Substitutions in a minibinder against a Fusarium lectin

The target is a fucose-specific lectin from Fusarium: MASNSIFRELPRDIAAVVFHGKSYIFFVNSNHELCYLRSPQGSNKDFEHHIVEVKNGNLKVKCGSRQVAAMAWMGDKQQEIRIYCVAPEDGQCEKRGYIQEVAFNRANGWELGTLGYDDPKQWIDSDASLSSCALVWPDKPNQPDLSLFVSGKDQRGCPKVARYFYDWHTNSGTWVEDGVISKKVSNW

The starting binder is a 65-residue miniprotein: MTPLSELSRDEQADRVRRKLSYIMSPSPAAVESALRVVAEEGGDILEKGSREQLERLVEAARARR

All structures and binding effects here come from computation, not from measurement.

Binder residue E47 sits in a loop, where its backbone hydrogen-bonds to that of the target's S172. Would ordering E47D give a better binder than the starting sequence? No, a worse one is predicted. The candidate has no reliably modelled position on the target. Aspartate keeps the charge but holds it closer to the backbone, which might disturb the loop.

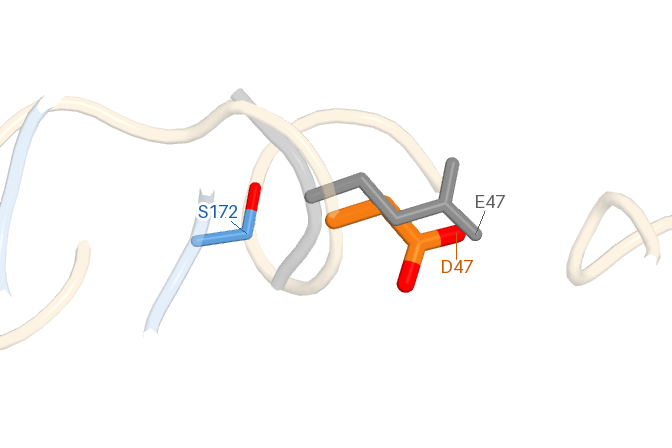
E47D is shown near S172, with the old side chain gray, the new one orange and target residues blue. Each close-up shows one of several predicted models, with close polar atoms joined by dashes; the text goes by what most predictions agree on, which may be fewer bonds.

In the binder's first helix, D14 only grazes the target's Y117. Which binds more strongly, D14P or the parent sequence, meaning the best design so far? The parent is predicted to, and the candidate's placement is uncertain. Proline lacks the amide hydrogen that a helix needs, so it probably distorts this one.

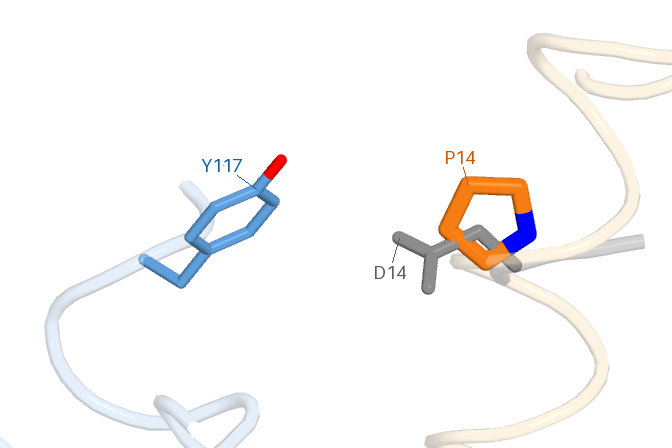
D14P is overlaid on the parent's pose beside the target's Y117.

Binder Y22, in the same helix, nestles among the target's W73, R82, E101, T114, L146, Y166 and W168. It hydrogen-bonds to E101 and W175 and, through its backbone, to W73. Does Y22I weaken binding? Yes, by prediction it does, and no dependable complex emerges. Isoleucine has neither the ring nor the hydroxyl that this partly aromatic, partly polar pocket seems to need.

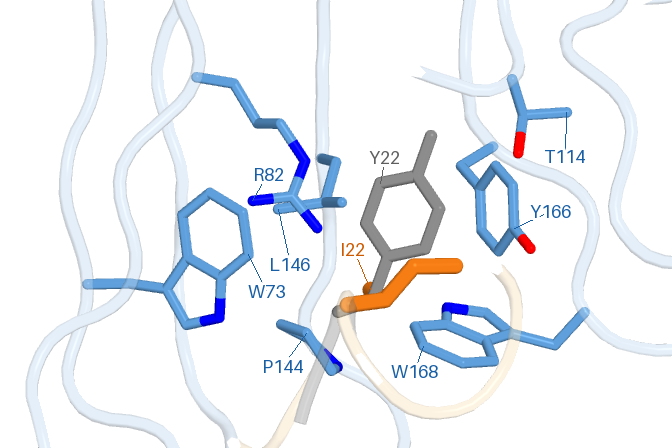
Y22I is overlaid on the parent's pose among the target's W73, R82, L146, Y166 and W168.

Next door, binder S21 hydrogen-bonds to the target's R82 through both backbone and side chain. Would S21H be a better binder to order? No, it is expected to be worse, with no clear docking position. Histidine can form hydrogen bonds, but its ring may be too bulky to reproduce serine's close approach.

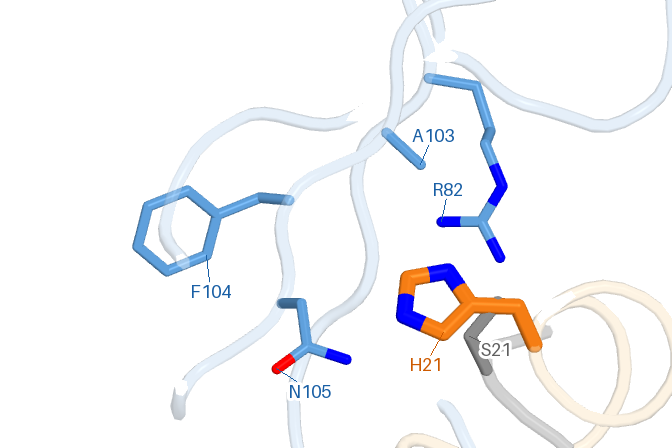
S21H is shown with the target's R82, A103, F104 and N105.

S21T replaces the same serine, the partner of the target's R82, with threonine. How does it rank against the parent? The parent appears stronger in the prediction, and the candidate's pose is again unreliable. A hydroxyl alone seems insufficient: the added methyl may crowd the site or turn the hydroxyl away.

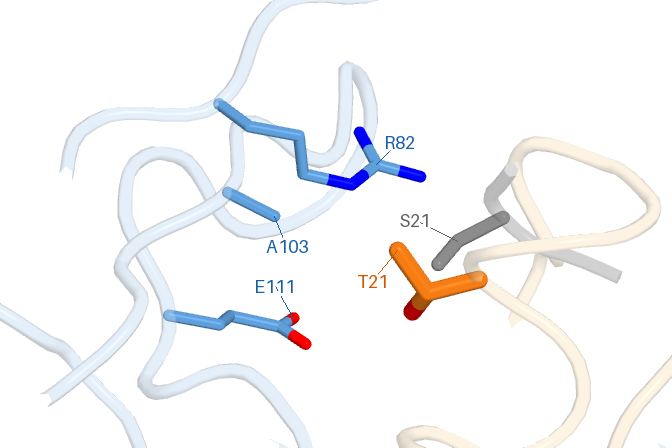
S21T is shown with the target's R82, A103 and E111.

Binder I23, also in the first helix, rests against the target's N142 and W168 and shares a backbone hydrogen bond with D76. Does I23Y weaken binding? No, predicted binding looks unaffected. The tyrosine gives up D76 and N142 but lies against W168, hydrogen-bonding to its backbone and to Y166. Elsewhere, binder K19 and L54 gain contacts with the target's S172, while Y22 loses its bond to W73 and its packing with R82, and L54 leaves W168. Gains and losses seem to cancel, and the parent is kept.

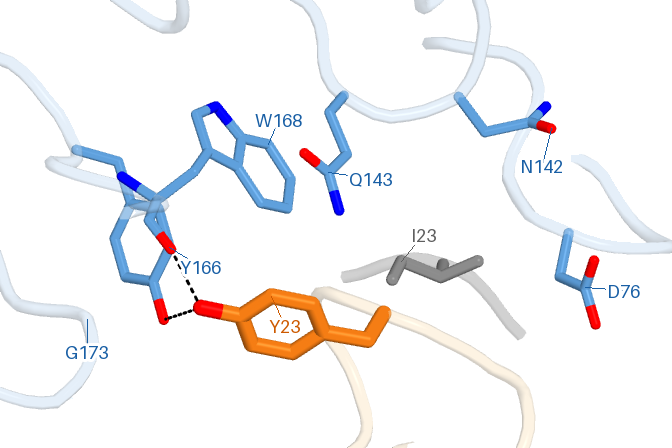
I23Y is shown with the target's D76, N142, Y166 and W168.

K19, in the binder's first helix, lightly brushes the target's Y166, S172 and G173. Would ordering K19W give a better binder? No, the prediction is a worse one that cannot be placed with confidence. A rigid indole may not fit where a flexible lysine does, even with aromatic neighbours.

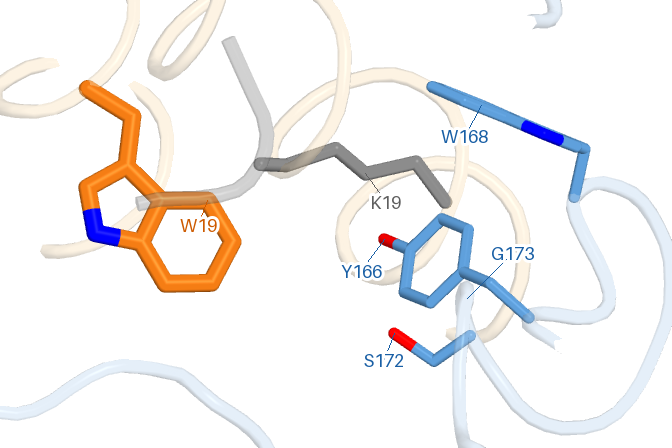
K19W is overlaid on the parent's pose near the target's Y166, W168, S172 and G173.

Binder G49, in the loop before the third helix, makes slight contact with the target's H169. Which holds the target more strongly, G49S or the parent? The parent is predicted to, and the candidate's binding mode is unclear. So slight a contact explains little, but the loop may need a backbone shape that glycine adopts most easily.

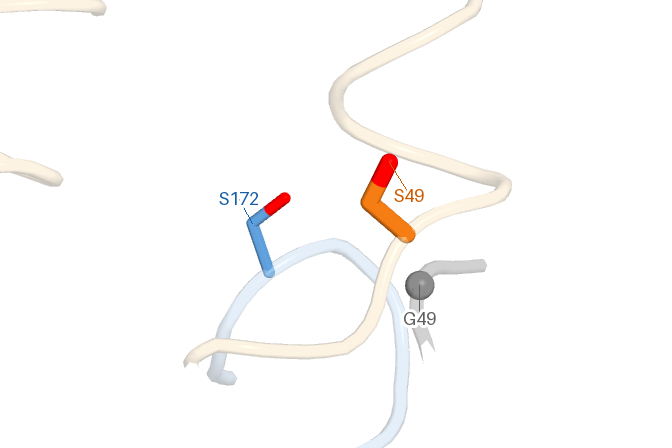
G49S is shown near the target's S172.

Y22V puts valine in place of the binder tyrosine that fills the pocket around the target's W73, Y166 and W168. Does it weaken binding? Yes, the modelled binding is weaker and the pose uncertain. Like isoleucine, valine probably leaves the pocket underfilled, and it has no hydroxyl for E101 and W175.

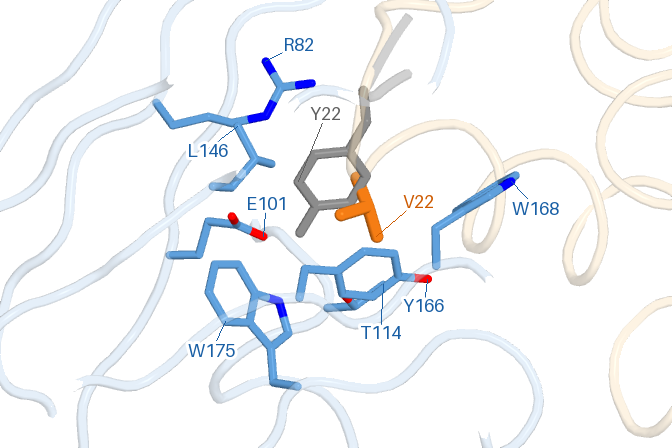
Y22V is shown with the target's R82, E101, L146, Y166, W168 and W175.

In the binder's third helix, R51 leans against the target's Q143 and H169. Would R51Q be worth ordering over the parent? Yes, it is predicted to be a far better binder. The glutamine hydrogen-bonds to the backbone of the target's D139 and lies against K140. Binder K19 now engages W168 through packing and a bond to its backbone, while I23 shifts from W168 to P144. A shorter, neutral side chain may suit a loop that carries the positive K140, letting the neighbouring contacts settle. This candidate becomes the parent.

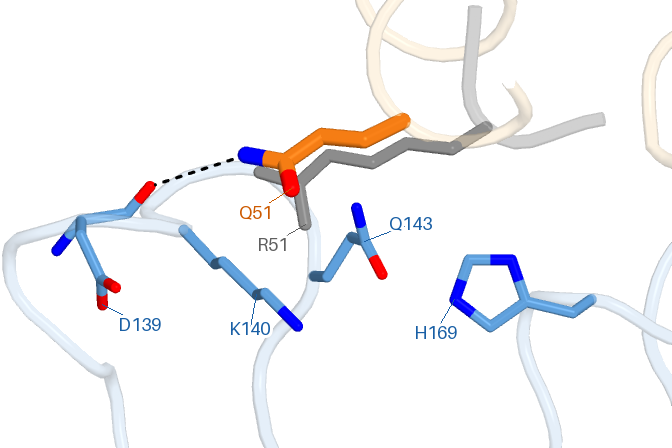
R51Q is shown with the target's D139, K140, Q143 and H169.

In this parent, binder loop residue L4 grazes the target's N171, D14 grazes Y117, and E47 no longer has a steady contact. How does L4F+D14A+E47Q rank against it? The candidate is predicted to bind more strongly. F4 and Q47 both settle against N171, while A14 has no lasting contact. Better coverage of N171 could help, as could alanine's preference for helices, but no single substitution can be credited. All three are carried forward.

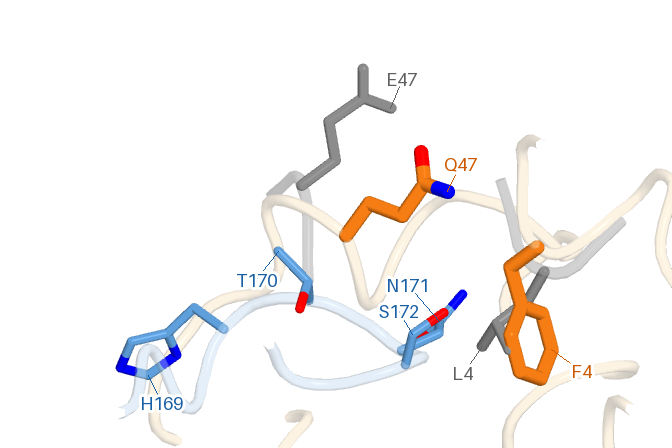
L4F and E47Q are shown near the target's H169, T170, N171 and S172, with the old binder overlaid on the new pose.

Binder loop residue L46 now sits against the target's N171, and its backbone hydrogen-bonds to T170 and N171. Does L46A weaken binding? No, it strengthens predicted binding. Alanine only skims those two residues, but the backbones of binder T2 and F4 now bond to N171, and F4 also meets S172. Binder G49 loses a backbone bond to H169, and Y22 loses some packing with W175. Trimming the leucine may make room for the binder's N-terminus to take over this target loop. L46A joins the parent sequence.

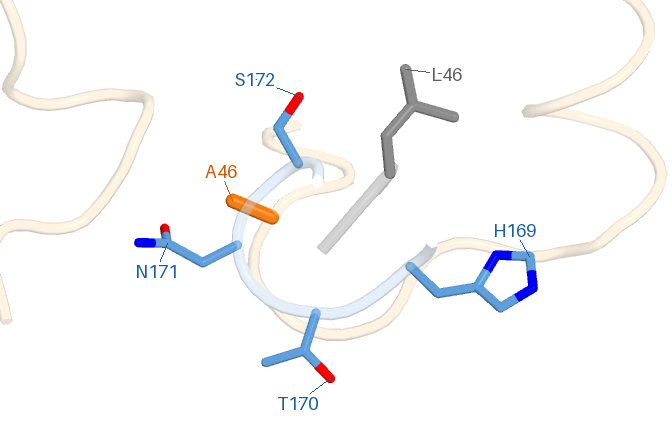
L46A is shown near the target's H169, T170, N171 and S172, with the old binder overlaid on the new pose.

R18, in the binder's first helix, lies along the target's Y117 and forms a salt bridge with D118. Would ordering R18E give a better binder? No, a far worse one is predicted, with no trustworthy pose. Reversing the charge likely turns attraction to D118 into repulsion.

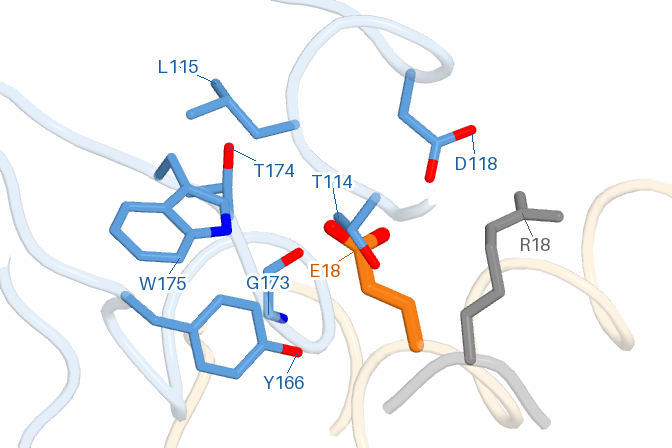
R18E is overlaid on the parent's pose near the target's T114, D118, Y166 and W175.

Binder R17, in the first helix, forms a salt bridge with the target's E111. In the binder's loop, A46 skims the target's T170 and N171, and K48 skims D167 and T170. Which binds more strongly, R17V+A46L+K48L or the parent? The parent does, by a wide predicted margin. V17 and L48 make no steady contacts, although L46 forms a backbone bond with S172 and binder G49 regains its bond to H169. The lost salt bridge is a plausible cost, and so is restoring the leucine whose removal helped, but their shares cannot be separated.

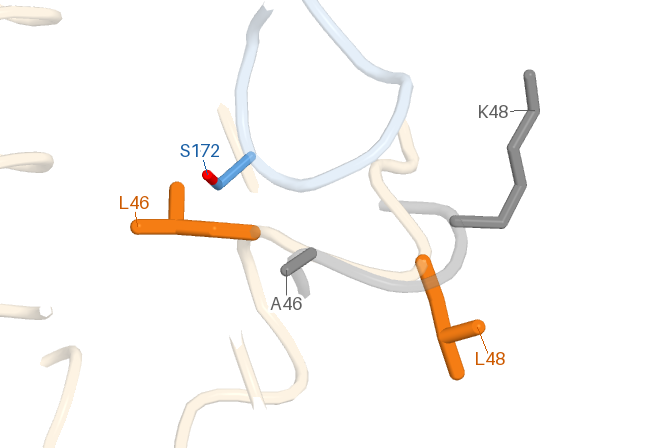
A46L and K48L are shown near the target's S172, with the old binder overlaid on the new pose.

Binder I23 now touches the target's N142 and P144 and keeps its backbone bond to D76, while A46 skims T170 and N171. The binder's last residue, R65, pairs with D76 but lies near the like-charged K77. Does I23L+A46T+R65K weaken binding? Yes, it is predicted to. L23 keeps the old contacts and adds W168, T46 just brushes H169, and K65 loses the salt bridge while staying near K77. Binder S25 gains a bond to the backbone of the target's R106, and binder R15 loses one to that of G173. Any of the three substitutions could be responsible.

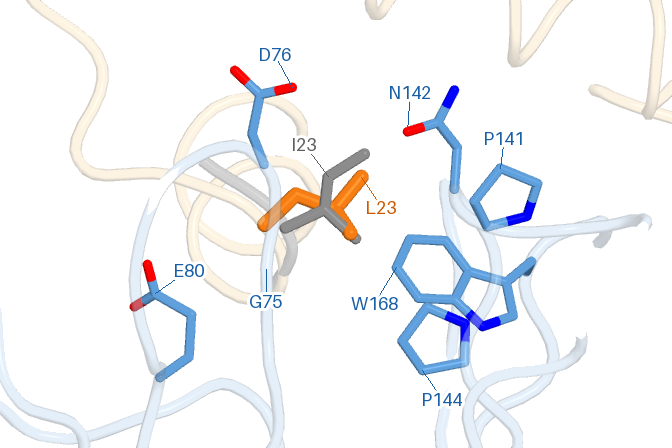
I23L is shown with the target's D76, N142, P144 and W168.

R65P changes only that terminal arginine, between the target's D76 and K77. Would it be a better binder to order? No, an equivalent one is expected. Proline makes no steady contact, so attraction to D76 and repulsion from K77 disappear together and may offset each other. The parent stays.

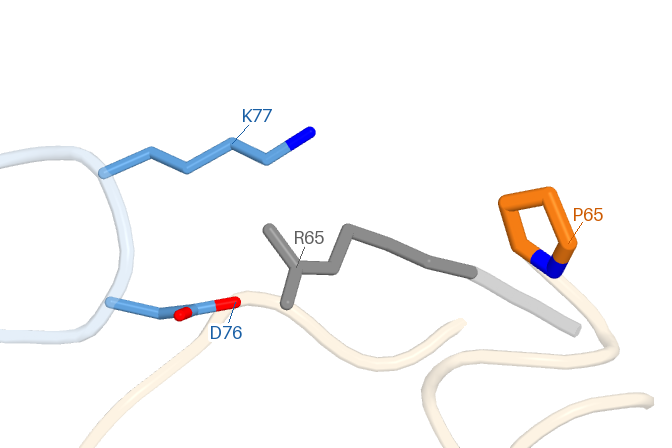
R65P is shown with the target's D76 and K77.

Binder S21 still makes both hydrogen bonds to the target's R82. How does S21Y rank against the parent? The parent is predicted to bind far more strongly, and the candidate finds no convincing position. Histidine, threonine and tyrosine are all larger than serine, which suggests that space here is tight.

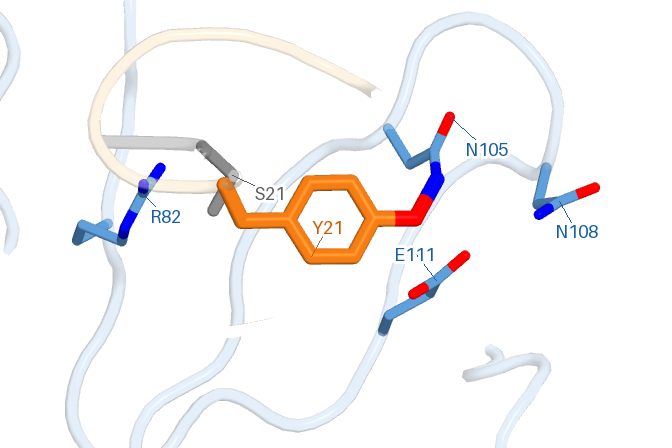
S21Y is shown with the target's R82, N105, N108 and E111.

I23V shortens the binder side chain that rests on the target's N142 and P144, at the position whose backbone bonds to D76. Does it weaken binding? Yes, in the prediction it does. Valine keeps all three contacts, so they do not explain the loss, though it may fill the space less snugly. Binder Q51 also trades a hydrogen bond to Q143, its partner in the current parent, for contact with K140.

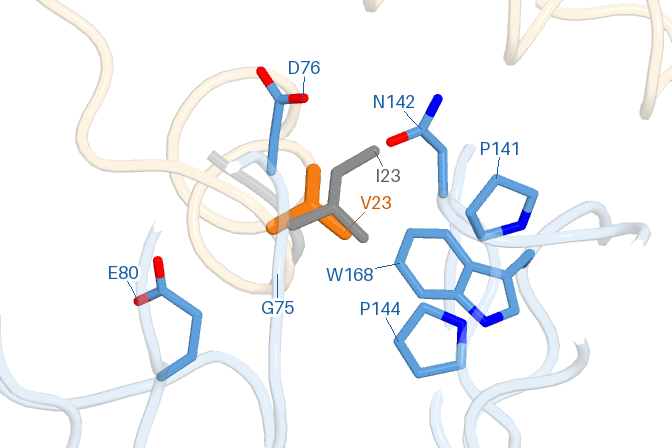
I23V is shown with the target's D76, N142, P144 and W168.

The best design overall carries L4F+D14A+L46A+E47Q+R51Q. It has a confidently modelled interface and is predicted to bind far better than the starting sequence.

Its sequence is: MTPFSELSRDEQAARVRRKLSYIMSPSPAAVESALRVVAEEGGDIAQKGSQEQLERLVEAARARR

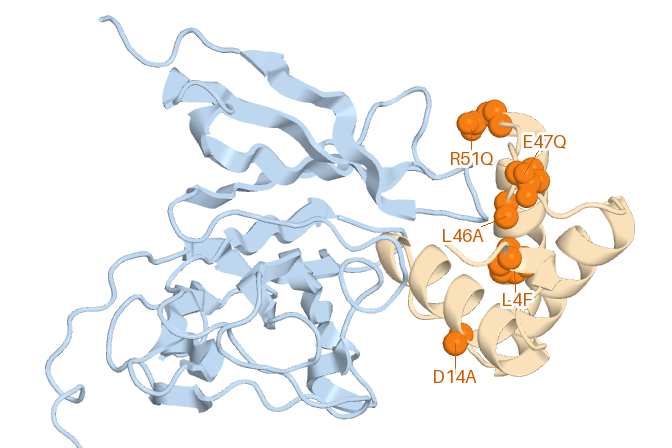
The final complex shows the target in pale blue and the binder in pale orange, with side chains that differ from the start as orange spheres.

The predictions favor a binder anchored by its first helix. Position 22 suits tyrosine, with its ring among the target's W73, Y166 and W168 and its hydroxyl bonded to E101 and W175. Position 21 suits a small serine against R82. Arginine at 18 pairs with D118, and arginines at 15 and 17 pair with D118 and E111, though neither of those two is tested alone. At 19, lysine reaches W168, and at 23 isoleucine does better than valine, with tyrosine its equal in an earlier parent.

Around this core, the predictions favor neutral glutamine at 51 beside the target's loop from D139 to Q143. They also favor a small alanine at 46, which appears to let the binder's N-terminus, including F4, cover N171. The terminal arginine looks dispensable. They argue against proline at 14, a negative charge at 18, tryptophan at 19, larger side chains at 21, branched aliphatic residues at 22, aspartate at 47 and serine in place of G49.